# Mutating a minibinder against an Imm26 family immunity protein

The target, an Imm26 family immunity protein from Flavobacteriaceae: MKSENHYGRHIKLKYHQHNSTMSKIKKGDVFEVKLGEEEVGFFQYLLLDPAQLNSEVIRIFSYRSKERDNYDLNQIVNSEIDFFAHVVIPFGFTTKLWKKIGNVDLESDLERPLFRAVFGEKREFKGNRIIYKKTDQWQVWRAGDSFDSRRPLGWITEGNKDIDLGMVKAPNEIVHRMKTGEYSYSYYT

The starting minibinder, 86 residues long: MNIDSENTIADLMNRIQTNPDLFKSPEDRQKVVDLLKKLMMALSMGKGFEDVIYDEESREQVEIMMEAFGLKSPEELIEFLKKEAQ

Predicted structure:
Amino acid sequence: MKSENHYGRHIKLKYHQHNSTMSKIKKGDVFEVKLGEEEVGFFQYLLLDPAQLNSEVIRIFSYRSKERDNYDLNQIVNSEIDFFAHVVIPFGFTTKLWKKIGNVDLESDLERPLFRAVFGEKREFKGNRIIYKKTDQWQVWRAGDSFDSRRPLGWITEGNKDIDLGMVKAPNEIVHRMKTGEYSYSYYT
Amino acid sequence: MNIDSENTIADLMNRIQTNPDLFKSPEDRQKVVDLLKKLMMALSMGKGFEDVIYDEESREQVEIMMEAFGLKSPEELIEFLKKEAQ
Repeated sequence: MKSENHYGRHIKLKYHQHNSTMSKIKKGDVFEVKLGEEEVGFFQYLLLDPAQLNSEVIRIFSYRSKERDNYDLNQIVNSEIDFFAHVVIPFGFTTKLWKKIGNVDLESDLERPLFRAVFGEKREFKGNRIIYKKTDQWQVWRAGDSFDSRRPLGWITEGNKDIDLGMVKAPNEIVHRMKTGEYSYSYYT
Repeated sequence: MNIDSENTIADLMNRIQTNPDLFKSPEDRQKVVDLLKKLMMALSMGKGFEDVIYDEESREQVEIMMEAFGLKSPEELIEFLKKEAQ
């Protein structure tokens, strides 16, 4: 817990209060993500997505920095967006993969991201490897719309491949993608 | 707890999303999602599945999940969760 070095007693009291009220993470909260080698990245909480189990939708930025005690939050949230994802943000706190560093109000005209997923999931393994499966059963929805708003997408093409995967990711998978450019696995392509 | 267990919980949440017919209602589905979130939080704090599954406040959520997955007891649910990491 790096932030405790400077404000240990106060941070510990705030951390305890945050644990008892973790449901109070709010839109626009900005987070520092540990990537290793004193390197950090950042994401911002946007909204809850009813179509993906009321999970939190975040935007992850391409901007990277050395680990510091404070950051220019406006520089961060105005940087290039790398990808969007679904997560349960509190799990990154207890695994110490990320921490809140502030809040910047979201743009009033922020366009909500699209997500895609395959329904009726089937998995195929070859030995201990997951076999990626081509499918035309992709569906798409706009974050924040109802589950019933999903529409067929069909096959992945050059025109739709950049729509982000609409599956909840554990914090370690977010970190993995931030470092490598892709998730460690997927069942469908 | 460990990466495999957290990935297993996230995978179960995604199975629930992609198979909505497992539950009688969206409300029952959400209750099981909330249980899975409790499980992931407990694991991240170094606790086990047992610490959540036997908690009285989780009883209804556990019952709904057991019914949806055809499990007969909390012990079977714990074993199911442990084996899903395979």

Binder helix 1 runs past target N172, V168, Q52 and F119, while helix 2 lies against target L53, N54, F91 and T94. Every structure and binding effect described here is computed, not measured. Each design is compared with the template, the best design so far, which is initially the starting sequence.

## E to I at position 6, R to Q at position 15, T to D at position 18

What happens when three side chains in helix 1 change together?

Result: The design scores below the template in the prediction. Originally, binder T18 rests on target F119 and shares a backbone hydrogen bond with G120, while binder E6 and R15 only graze the target. The mutant has no reliable pose, so its contacts cannot explain the loss.

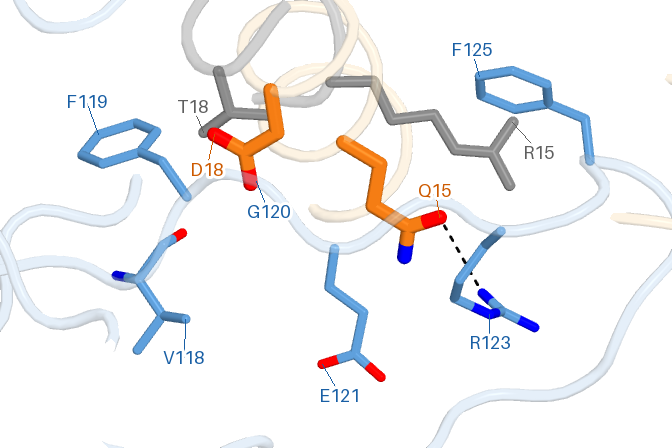
T to D at position 18 and R to Q at position 15 near target F119, G120 and R123, with old side chains gray, new ones orange and target residues blue. Only one of the repeated predictions is pictured each time, with dashes for its possible hydrogen bonds; the text counts only contacts that most of the models share.

## D to K at position 4, A to V at position 10, M to E at position 45

How do two charge changes and a larger hydrophobic residue fare?

Result: Predicted affinity rises, and this becomes the template. Binder A10 hardly reaches the target, whereas V10 nestles against target F91, V168, K169 and A170. Binder position 45 gives up target T94, position 4 has no lasting contact either way, and the pose shifts. Better filling by valine is a plausible cause, though it is not tested alone.

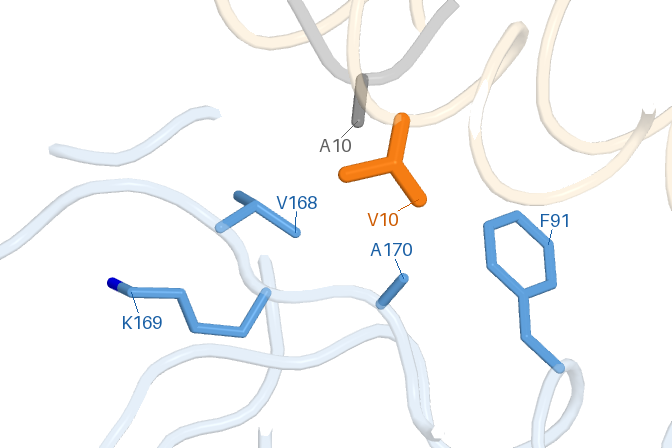
A to V at position 10, beside target F91, V168, K169 and A170.

## P to R at position 26

Does a long, positive side chain in helix 2 matter?

Result: The prediction is about level, so the template stays. Unlike the proline, binder R26 engages the target, lying against F147 and forming a salt bridge with D148. The binder also moves, losing the backbone bond between its T18 and target G120, so gains and losses may cancel.

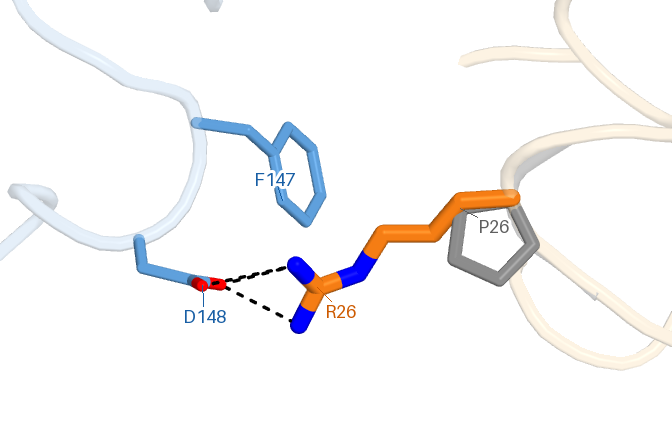
P to R at position 26 near target F147 and D148, with the old binder laid onto the new pose.

## K to Y at position 47

What does an aromatic ring do in the loop after helix 2?

Result: Predicted affinity hardly changes, and the mutation is dropped. Binder K47 has no regular partner. In a shifted pose, Y47 touches target K12, Y15 and H18 and hydrogen-bonds to the backbone of K14 and Y15. The contacts do not explain why this brings no benefit.

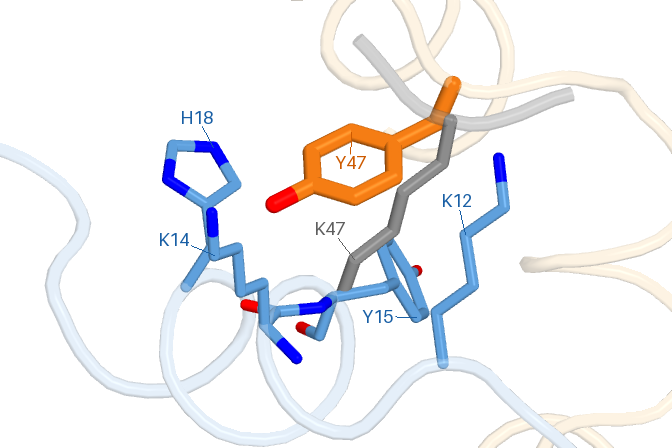
K to Y at position 47, beside target K12, K14, Y15 and H18.

## E to S at position 6

What follows from a small, neutral residue early in helix 1?

Result: This design comes out ahead in the prediction and becomes the template. Both residues only brush target F91 and T95, with serine also nearing A170 and P171. The pose adjusts, bringing binder I3 and N7 into contact with target N172. A smaller side chain probably lets this end of the helix settle better.

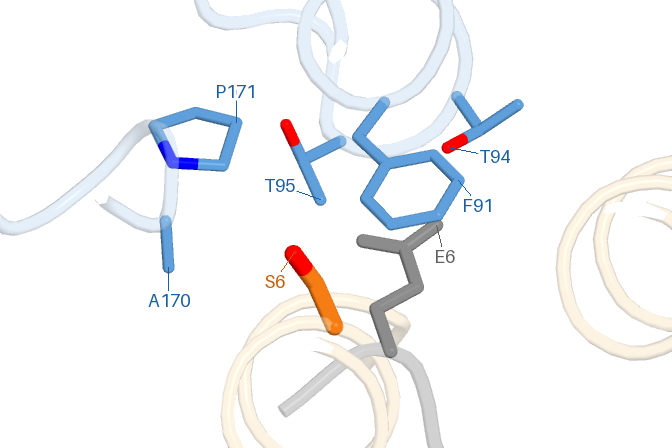
E to S at position 6, near target F91, T95, A170 and P171.

## S to E at position 6, R to K at position 15, E to Q at position 45

How does restoring glutamate combine with two conservative swaps?

Result: Predicted affinity falls, so the template stays. Binder I3 and N7 let go of target N172, and binder I9 leaves target F91. Binder K15 lies on target F125 as R15 does, and position 45 remains marginal. Glutamate at position 6 is the likeliest cause, given its comparison with serine alone.

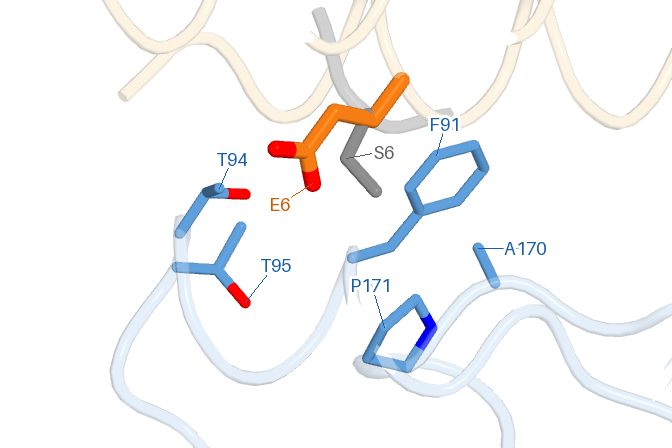
S to E at position 6, near target F91, T94 and T95.

## T to D at position 18, E to Y at position 67

What if helix 1 gains an acid and helix 4 trades one for a ring?

Result: The predicted gain is large, and both mutations enter the template. As the pose shifts, binder position 18 exchanges its backbone bond with target G120 for a salt bridge with target R123. Position 67 has no consistent target contact before or after. The charge pair is the natural explanation, but it is not isolated, and D18 also appears in the first design, which loses with different companions.

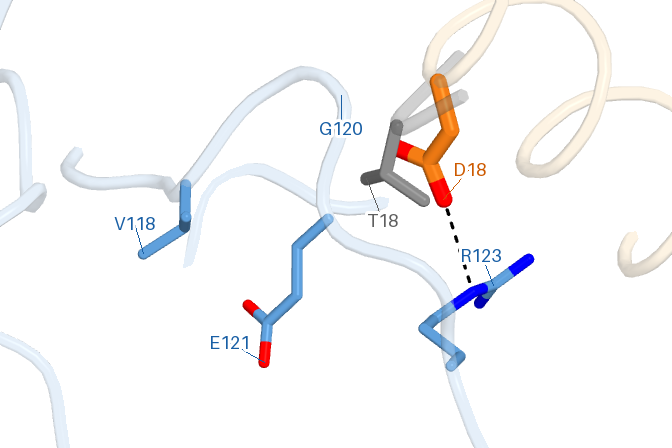
T to D at position 18, beside target G120 and R123.

## N to L at position 2, P to R at position 26

How does a hydrophobic residue near the N terminus pair with arginine in helix 2?

Result: The prediction is roughly a tie, and neither is kept. Binder N2 hydrogen-bonds to the backbone of target T94 and touches T95, whereas leucine can only lean on T94. Binder R26 again reaches target F147 and D148, again without a net benefit.

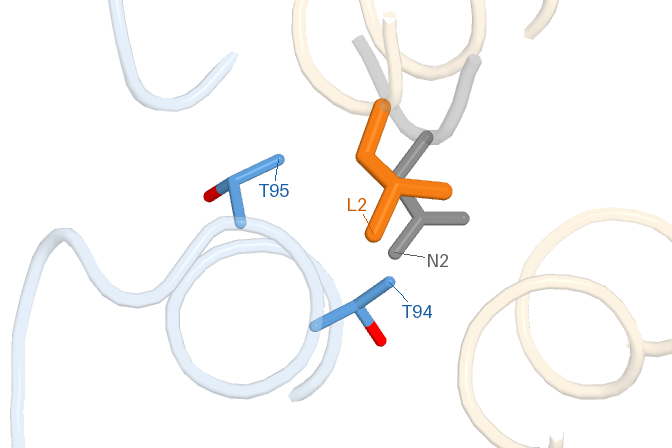
N to L at position 2, beside target T94 and T95.

## D to N at position 11, P to R at position 26, Y to F at position 54

What comes of removing a charge in helix 1 and a hydroxyl in helix 3, alongside that arginine?

Result: The design comes out behind in the prediction and is set aside. Binder D11 forms a salt bridge with target R123, while neutral N11 merely skims target N128. Binder R26 makes its usual contacts, and position 54 has no stable ones. Since R26 is neutral elsewhere, the missing bridge is the leading suspect.

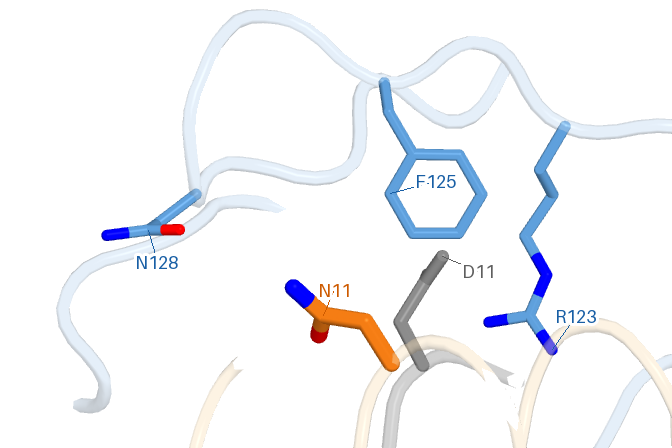
D to N at position 11, near target R123, F125 and N128.

## R to D at position 15

What does reversing a charge in helix 1 do?

Result: It brings a predicted loss, leaving the template in place. Binder R15 scarcely meets target R123, while D15 forms a salt bridge with it, so this contact does not explain the outcome. Perhaps a third acid beside binder D11 and D18 concentrates too much negative charge.

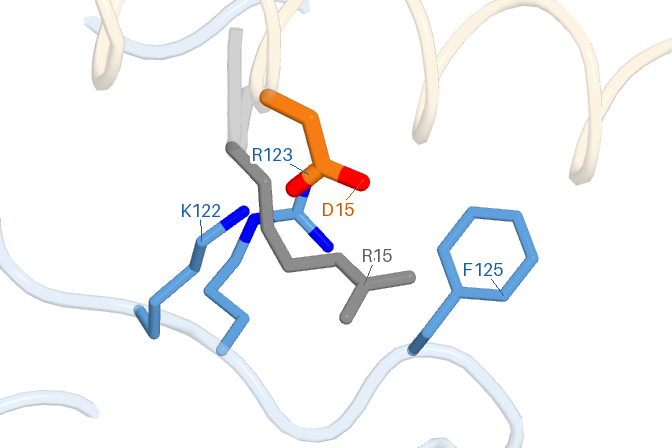
R to D at position 15, near target K122, R123 and F125.

## G to T at position 48

Does a branched side chain in the loop after helix 2 make a difference?

Result: Predicted affinity holds about steady, and glycine stays. Neither residue keeps contact with the target, which fits a position outside the interface.

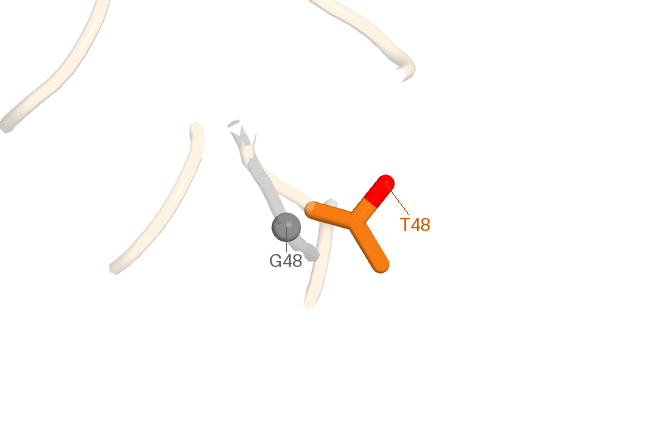
G to T at position 48, with no target residue close enough to draw.

## R to F at position 15, M to L at position 40

How do hydrophobic replacements in helices 1 and 2 fare?

Result: In the prediction, the design scores far below the template and is discarded. Binder F15 reaches target K122, E124 and F125, and L40 retains methionine's contact with target F91. However, binder I3, M13 and M41 lose target N172, V168 and T94, respectively. New packing may come at the expense of the central interface, though either mutation could be responsible.

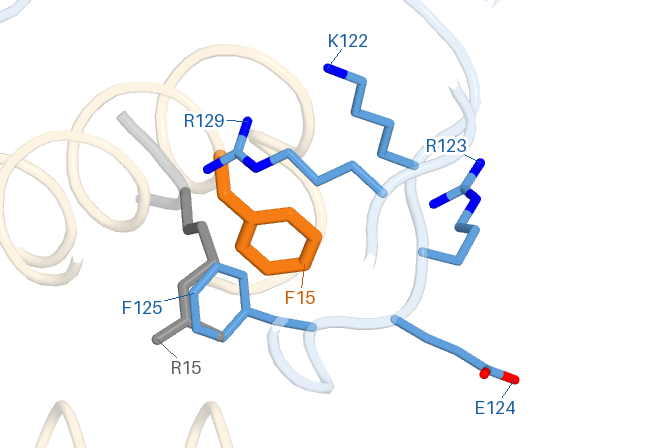
R to F at position 15, beside target K122, E124 and F125.

## Q to R at position 30, K to E at position 37, S to D at position 44

What happens when three charges change along helix 2?

Result: Predicted affinity falls sharply, and none is kept. Binder Q30 hydrogen-bonds to target N54, but R30 lies against target Y7 instead. Binder K37 covers target V88 and F91, while E37 only flanks target Y15. Binder D44 stays on target T94. The pose shifts, separating binder M13 from target V168 and binder V33 from target L53. Lysine's long hydrocarbon stem may suit its nonpolar patch better than glutamate, but the three effects cannot be separated.

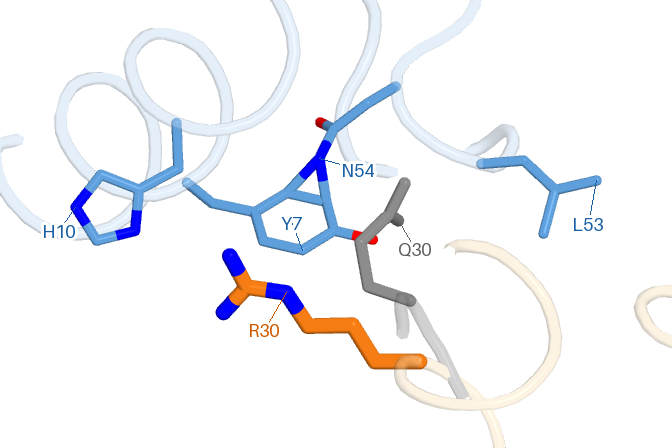
Q to R at position 30, near target Y7, L53 and N54.

## I to T at position 3

How does a smaller, polar residue do at the start of helix 1?

Result: The design falls behind in the prediction, so isoleucine stays. Binder I3 spans target T95, L97 and N172, while T3 keeps only N172. Threonine probably lacks the hydrophobic reach to cover this patch.

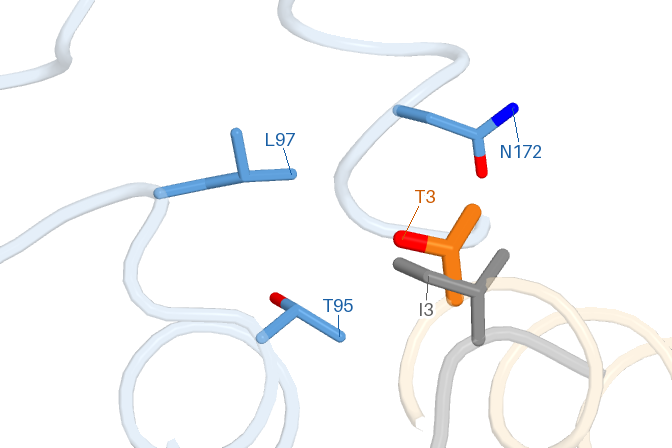
I to T at position 3, beside target T95, L97 and N172.

## D to N at position 11, R to L at position 15, K to A at position 37

What follows from removing three charges across helices 1 and 2?

Result: The predicted loss is large, and the template stands. Binder position 11 swaps its salt bridge with target R123 for a hydrogen bond to target Y185. Binder L15 settles on target R123 and F125, while A37 no longer reaches target V88 or F91. The pose shifts, and binder M13 again leaves target V168. All three positions also change in other losing designs, so the blame may be shared.

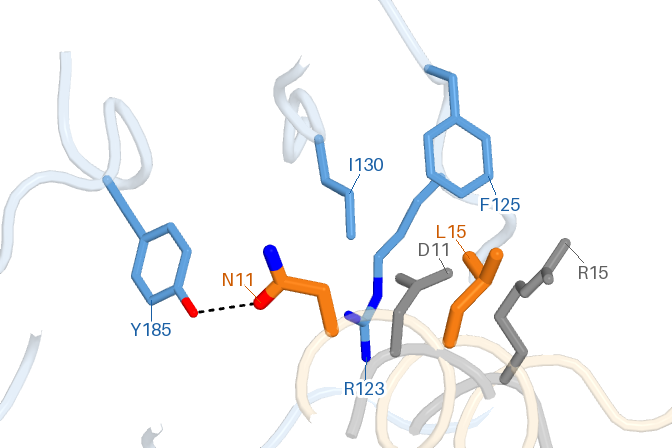
R to L at position 15 and D to N at position 11, near target R123, F125 and Y185.

## The final design

The best design overall is the template established by T to D at position 18 and E to Y at position 67. It also carries K4, S6, V10 and E45. In the prediction it scores far above the start, with a confidently modelled interface.

Its sequence: MNIKSSNTIVDLMNRIQDNPDLFKSPEDRQKVVDLLKKLMMALSEGKGFEDVIYDEESREQVEIMMYAFGLKSPEELIEFLKKEAQ

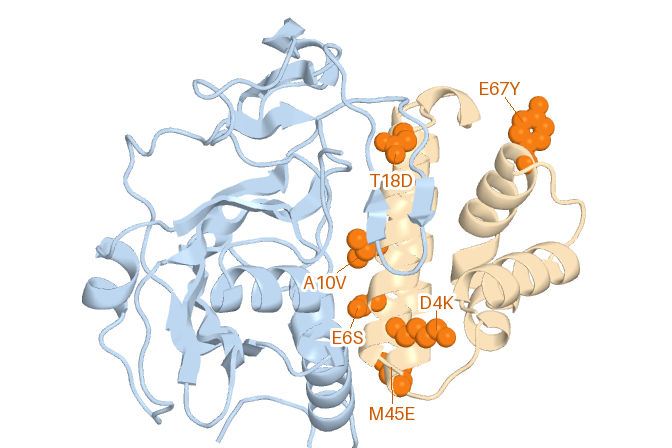
The final complex, with the target pale blue, the binder pale orange and side chains that differ from the start as orange spheres.

## What this target wants

The predictions favor hydrophobic packing around target F91, V168 and L53, supplied by binder I9, V10, M13, V33, M40 and the stem of K37. Single mutations support isoleucine over threonine at binder position 3, facing target T95 and L97, and small serine over glutamate at position 6.

The favored design also has polar anchors: binder N14 and Q17 bond to the target backbone, binder Q30 to target N54, and binder D11 and D18 both pair with target R123. Evidence for these comes from modelled contacts and combined mutations.

The predictions argue against replacing binder R15, since every design that does so loses, and against combinations that remove D11 or K37. Extra peripheral contacts from binder positions 26 and 47 bring no predicted gain, so preserving the central fit appears to matter more than enlarging the interface.